# Shaping a minibinder for Bacillus YhjD

Target, YhjD from Bacillus: MPDIRSGTRDLIEKGLFLPMAAAILNRDLEALDSCPFKLKQPYKQLISCSLKLAQKDLSDVRKELRKRKIKIYEAERDEAFTLYICTINGYEEKHRYFNPRIREQVTALLEYYLSLATI

Starting binder: NNDGVSADEAESILKEQDERYVAALQAFFAGEATPDEAIAEAKEVLDTLEKLAEKAKNSKNKRVKYYRKRVLGVIRSIKLFLKRLRRQQ

Structure prediction before any mutation:
């Protein structure tokens, strides 16, 4: 049986985790302006490059989500779990995530973009 | 064999086992799996990923190192999940 949901799950997860990774990179870039590093430029360049790469991929992901008529929003959150509601072609699906897994996935994205951003 | 694992194989195993893990979580959250069923499935995923992490331990291939790091992160998440479910017994 074809598993069309496997490919759609990957897209949905990118739509969830990429914005989180981009938000972290943006916040960290702003935080560097107030940090007492002796020479900030290499760190600012690394984070700025990583952010631009993540934003480009996020733009592509959002375009694909719109094309497939997928909307995602956070409905509930507690200390262990977060519930997202995904509307796919007008049909709602519940996607509940274990918060440590969200953190590991976002961490993996951050490490990926930092590794791509050579200076 | 003792040459470790290729990057494509590591990626394939990680993707497959992460999908199993997510499916087990969703079944548990939906009340479609008991805690014992979720624990059993998560343990099978954990065992497979730990074997992959061990096979990839000494690789000098950058892609294999990346996927091993990803695997270790998933392992950590699964261990936390198992710890939570066992505390609820």
């Amino acid at each position: 049986m074809p598993d069309i949901r496997s490919g759609t799950r990957d897209l949905i997860e990118k739509g969830l985790f990429l914005p989180m990774a981009a938000a972290i990179l943006n916040r960290d870039l702003e935080a560097l302006d107030s940090c007492p590093f002796k020479l900030k430029q290499p760190y600012k360049q690394l984070i700025s490059c990583s952010l631009k790469l993540a934003q480009k991929d996020l733009s592509d992901v959002r375009k694909e989500l719109r094309k497939r008529k997928i909307k995602i929003y956070e409905a509930e959150r507690d200390e262990a779990f977060t519930l997202y509601i995904c509307t796919i072609n007008g049909y709602e699906e519940k996607h509940r995530y274990f918060n440590p897994r969200i953190r590991e996935q976002v961490t993996a994205l951050l490490e990926y973009y930092l590794s791509l951003a050579t200076i | 064999n003792n040459d470790g694992v290729s990057a494509d194989e590591a990626e394939s195993i990680l993707k497959e086992q992460d999908e199993r893990y997510v499916a087990a979580l969703q079944a548990f959250f939906a009340g479609e799996a008991t805690p014992d069923e979720a624990i059993a499935e998560a343990k099978e995923v954990l065992d497979t990923l730990e074997k992959l992490a061990e096979k990839a331990k000494n690789s000098k291939n950058k892609r294999v190192k990346y996927y091993r790091k990803r695997v270790l992160g998933v392992i950590r998440s699964i261990k936390l999940f198992l710890k939570r479910l066992r505390r609820q017994q």

All structures and binding outcomes here are computed predictions, untested by experiment.

## Around target F98 and R101

What does S77D do on binder helix 3?

Prediction: Predicted affinity decreases. Binder S77 only grazes target F98, P100, R101 and E104, and with aspartate there the binder has no reliable placement. A negative charge may be hard to accommodate so near target E104. The starting binder remains the parent sequence, the best so far and the basis for the next candidate.

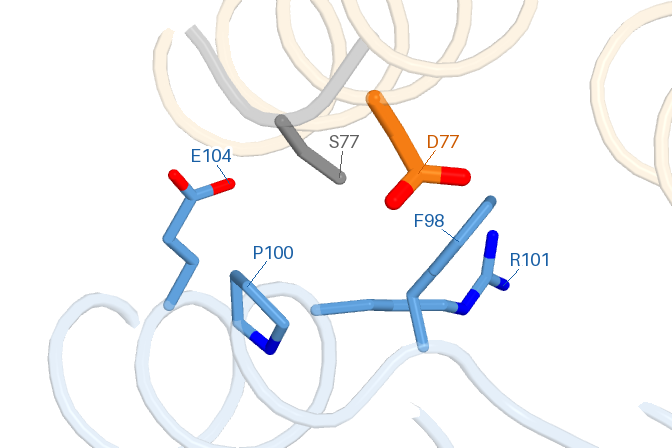
Binder S77D beside target F98, P100, R101 and E104, with the old side chain gray, the new one orange and target residues blue. The close-ups each come from a single predicted structure, whose polar contacts are dashed; some don't hold up in repeat predictions, and the text doesn't count them.

How does F29A on binder helix 1 fare?

Prediction: Predicted affinity increases sharply. Binder F29 rests against target F81, R96 and Y97, and alanine keeps all but Y97. Binder L25 now reaches target F98 and binder F28 meets target F81, although binder Y21 leaves target R101. Removing the bulky ring may let its neighbours settle against the target's strands. F29A joins the parent sequence.

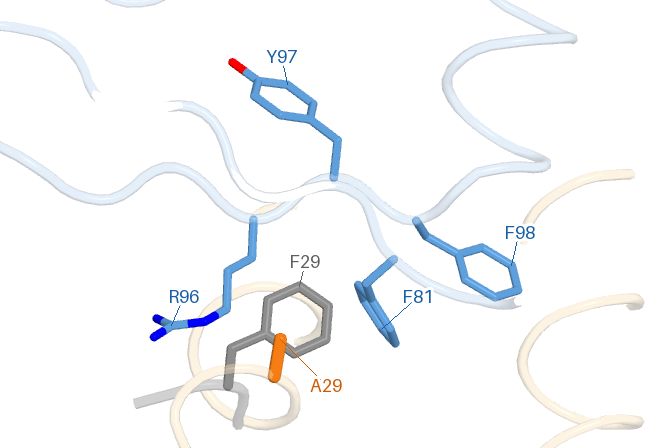
Binder F29A with target F81, R96, Y97 and F98.

## Along target R101 to A108

What follows from R70M on binder helix 3?

Prediction: There is a large decrease in predicted affinity. Binder R70 lies against target A108, near the like charge of target R5. Methionine removes that charge, yet the complex can no longer be modelled with confidence, leaving no new contacts to explain the loss. The binder keeps R70.

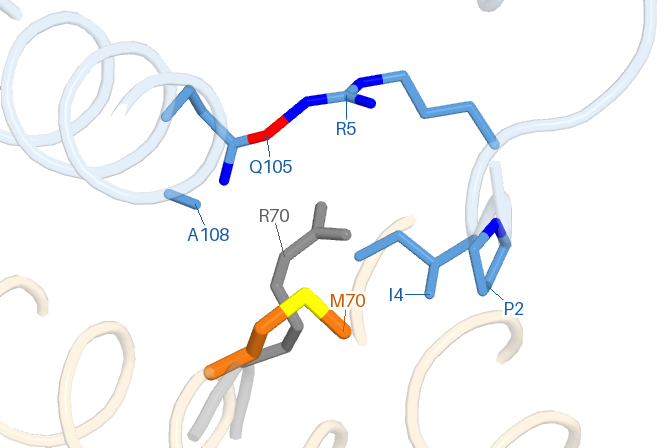
Binder R70M, laid onto the parent's pose, near target I4, R5, Q105 and A108.

What happens with S77R in the binder?

Prediction: Predicted affinity decreases steeply. In this parent, binder S77 sits against target R101, whereas the arginine candidate finds no convincing binding position. A long, positive side chain could both crowd the site and repel target R101. Serine stays.

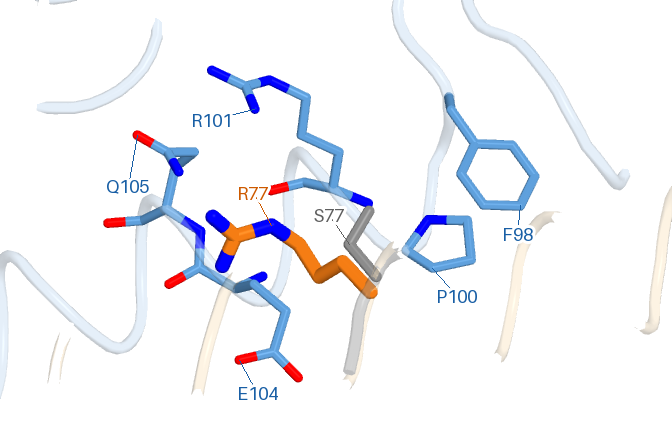
Binder S77R, overlaid on the parent's pose, with target F98, P100, R101, E104 and Q105.

## The aromatic patch at target F81 and F98

What is the effect of L25S on binder helix 1?

Prediction: Predicted affinity increases. Binder L25 leans on target F98, while serine merely brushes target F81. Binder Y21, however, regains its contact with target R101. A smaller side chain may let the helix seat better, outweighing the lost hydrophobic contact. L25S is carried forward.

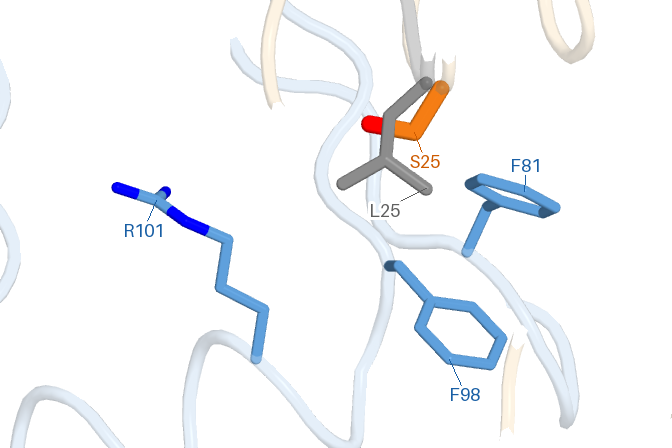
Binder L25S with target F81, F98 and R101.

How does R84Y on binder helix 3 compare?

Prediction: This mutation increases predicted affinity. Binder R84 forms a salt bridge with target E79 and touches target A80. Tyrosine gives up the bridge but lies against target A80, F81 and F98; elsewhere, binder E19 gains a hydrogen bond to target S6. An aromatic ring probably suits this nonpolar patch better than a charged group. The parent sequence now carries L25S+F29A+R84Y.

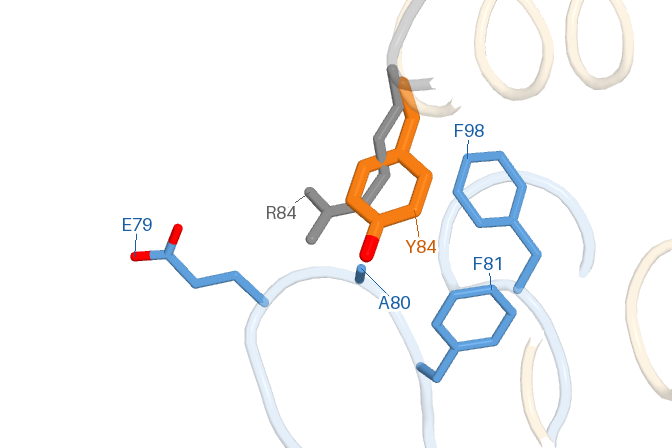
Binder R84Y with target E79, A80, F81 and F98.

## The target's N-terminal segment and the helix bearing E104

What does the charge reversal K15E do on binder helix 1?

Prediction: Predicted affinity is essentially unchanged. Binder K15 skims target S6, and glutamate makes only glancing contact with target R5 and R9. No salt bridge forms, which may be why the opposite charges add little. The mutation is not kept.

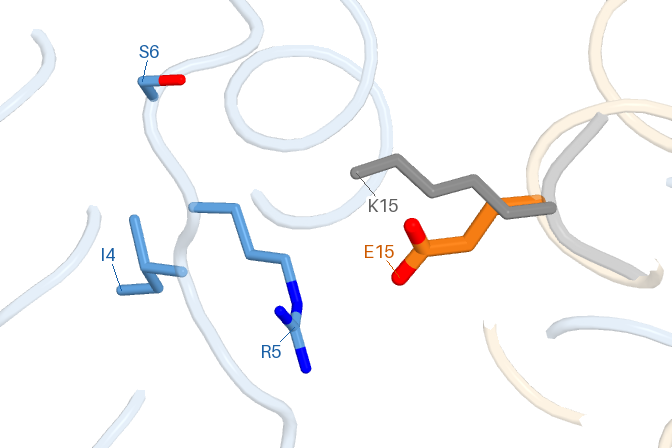
Binder K15E near target I4, R5 and S6.

How does the binder respond to S77W?

Prediction: Predicted affinity decreases. Binder S77 now nestles against target R101 and E104. Tryptophan adds target P100, but binder V22 loses target R101, and binder D18 is no longer near the like charge of target E13. The large ring may gain local contact by displacing helix 1. The parent sequence stands.

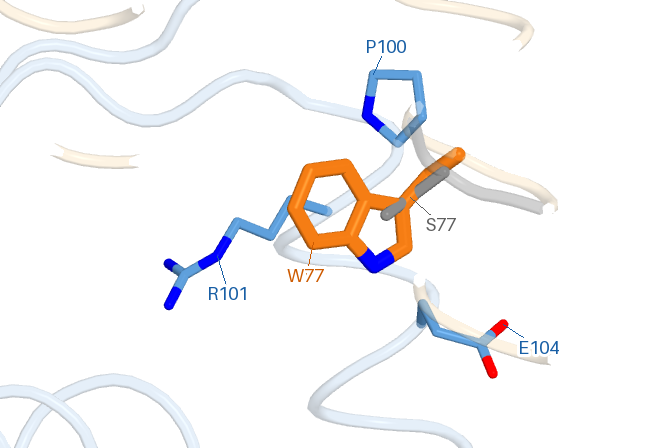
Binder S77W with target P100, R101 and E104.

And S77A at the same binder position?

Prediction: Here too, predicted affinity decreases. Alanine only brushes target F98, P100, R101 and E104. Binder R76 loses its salt bridge to target E104, binder L80 leaves target F98, and binder E19 loses its hydrogen bond to target S6. Smallness alone seems insufficient, and serine's hydroxyl may help it fit. Serine is retained.

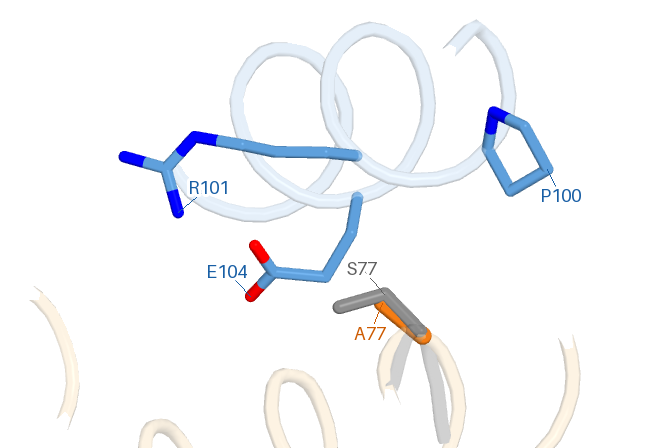
Binder S77A beside target P100, R101 and E104.

What comes of R70I in the binder?

Prediction: Predicted affinity holds about level. Isoleucine touches target I4 where arginine touched target A108. Binder Y66 gains target Y112, while the salt bridge from binder K69 to target E111 and the bond from binder E19 to target S6 disappear. These changes may offset each other, but they do not explain why methionine fared so differently in an earlier parent. Binder R70 remains.

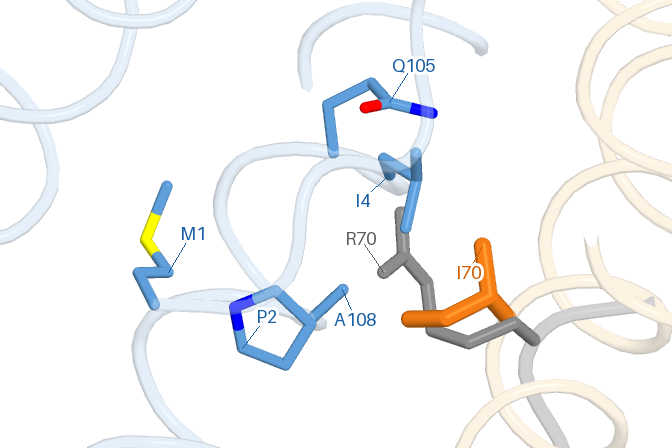
Binder R70I with target I4, Q105 and A108.

Where does S77I leave the binder?

Prediction: The candidate shows a decrease in predicted affinity. Isoleucine keeps serine's contacts with target R101 and E104 and adds target F98 and P100. Yet binder Y21 parts from target R101, binder E19 from target S6, and binder D18 from the like-charged target E13. As with tryptophan, extra bulk may disturb helix 1. Serine stays in place.

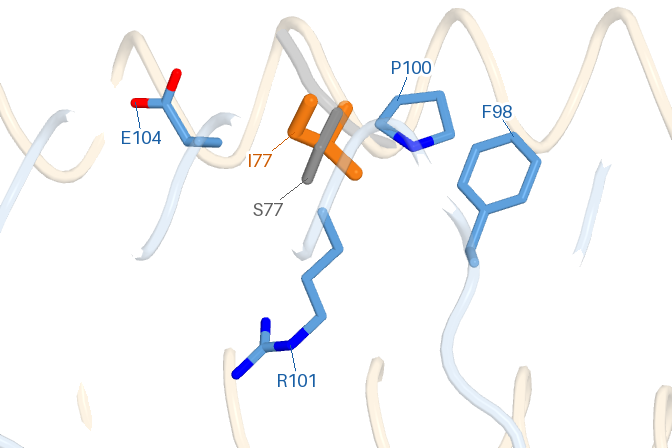
Binder S77I with target F98, P100, R101 and E104.

## Along binder helix 1

What does L14F do in the binder?

Prediction: Predicted affinity stays about the same. Neither leucine nor phenylalanine makes lasting contact with the target. Binder S77 loses its contact with target R101, at no evident cost. The parent sequence keeps leucine.

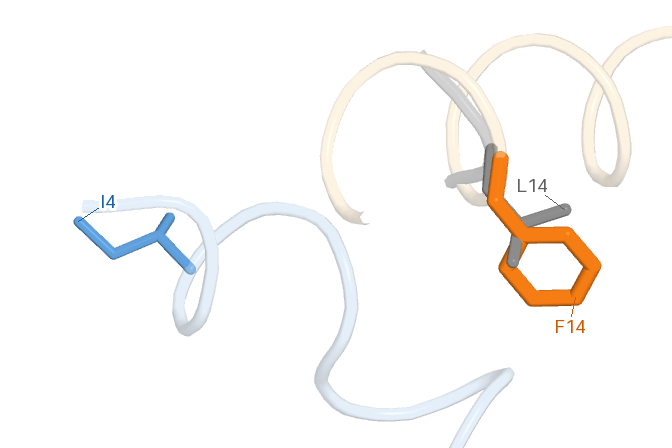
Binder L14F with target I4.

What is the result of S25D in the binder?

Prediction: Predicted affinity decreases sharply. Where serine grazed target F81, aspartate hydrogen-bonds to the backbone of target F98, and binder Q26 gains a bond to the backbone of target R96. However, binder A29 loses target F81 and binder E19 loses target S6. Stripping water from a charge beside the aromatic patch may cost more than the new bonds return. Binder S25 is kept.

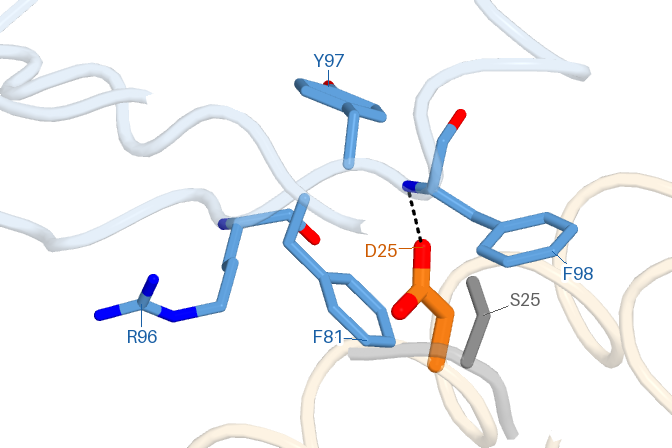
Binder S25D with target F81, R96, Y97 and F98.

How does V22E affect the binder?

Prediction: It decreases predicted affinity. Binder V22 rests on target R101. Glutamate keeps that contact, adds a salt bridge to it and reaches target Y97, but also approaches the negative target E13, which binder D18 no longer neighbours. Binder E19 loses target S6, and binder S77 loses target R101. Repulsion and disturbed packing plausibly outweigh the bridge. Valine stays.

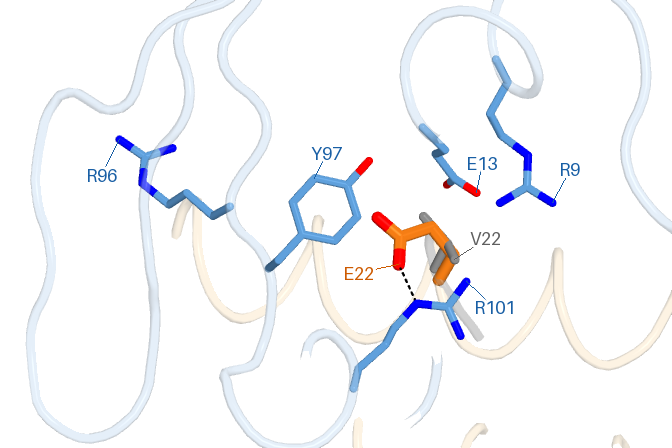
Binder V22E with target R9, E13, R96, Y97 and R101.

What about E11H in the binder?

Prediction: There is no appreciable change in predicted affinity. Binder E11 has no stable partner on the target, whereas histidine hydrogen-bonds to the backbone of target D3. Binder E19 loses its bond to target S6, and a like-charge pairing of binder R70 with target R5 replaces that of binder D18 with target E13. The trades appear to cancel, and E11H is left out.

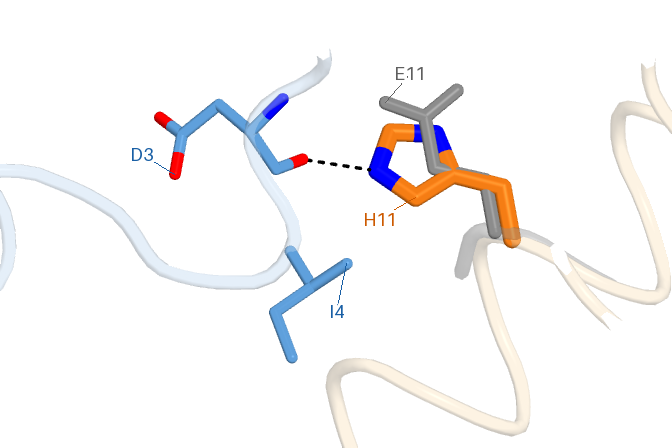
Binder E11H near target D3 and I4.

How does the binder fare with A10V?

Prediction: Predicted affinity is much the same. Neither side chain steadily touches the target, which probably explains the indifference. Elsewhere, binder Y66 meets target Y112 and binder E19 releases target S6. The parent sequence is unchanged.

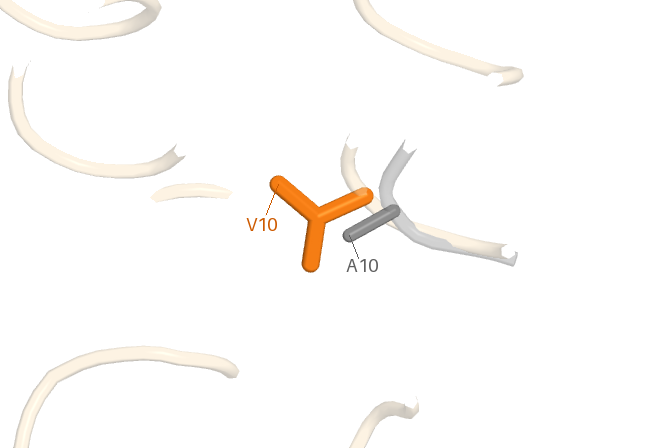
Binder A10V, with no target residue near enough to draw.

## The whole interface

The best design carries L25S+F29A+R84Y, with a large increase in predicted affinity over the start and a confidently modelled interface.

Final binder: NNDGVSADEAESILKEQDERYVAASQAFAAGEATPDEAIAEAKEVLDTLEKLAEKAKNSKNKRVKYYRKRVLGVIRSIKLFLKYLRRQQ

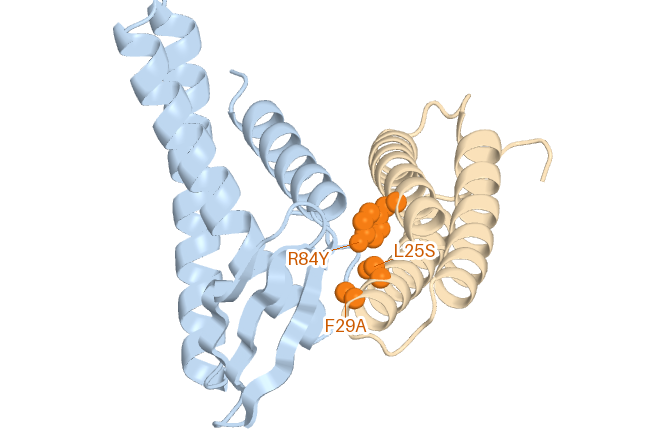
The final complex, with the target pale blue, the binder pale orange and the side chains of L25S+F29A+R84Y as orange spheres.

The predictions favor covering target F81 and F98 with nonpolar and aromatic side chains, here binder F28, L80, F81 and Y84, while binder positions 25 and 29 stay small and uncharged. Target R101 is held by binder Y21, V22 and S77 and a salt bridge from binder D18. Binder R76 and K69 pair with target E104 and E111, respectively. Of these, binder positions 18, 21, 28, 69, 76, 80 and 81 are never mutated, so their roles rest on modelled contacts alone.

At binder position 77, serine is favored over every alternative tried, whether smaller, bulkier or charged. Binder position 70 accepts arginine or isoleucine, and the mutations at 10, 11, 14 and 15 make little difference. The predictions argue against phenylalanine at binder position 29, methionine at 70, and acidic side chains at 22 or 25, even when these acids add a salt bridge or hydrogen bond.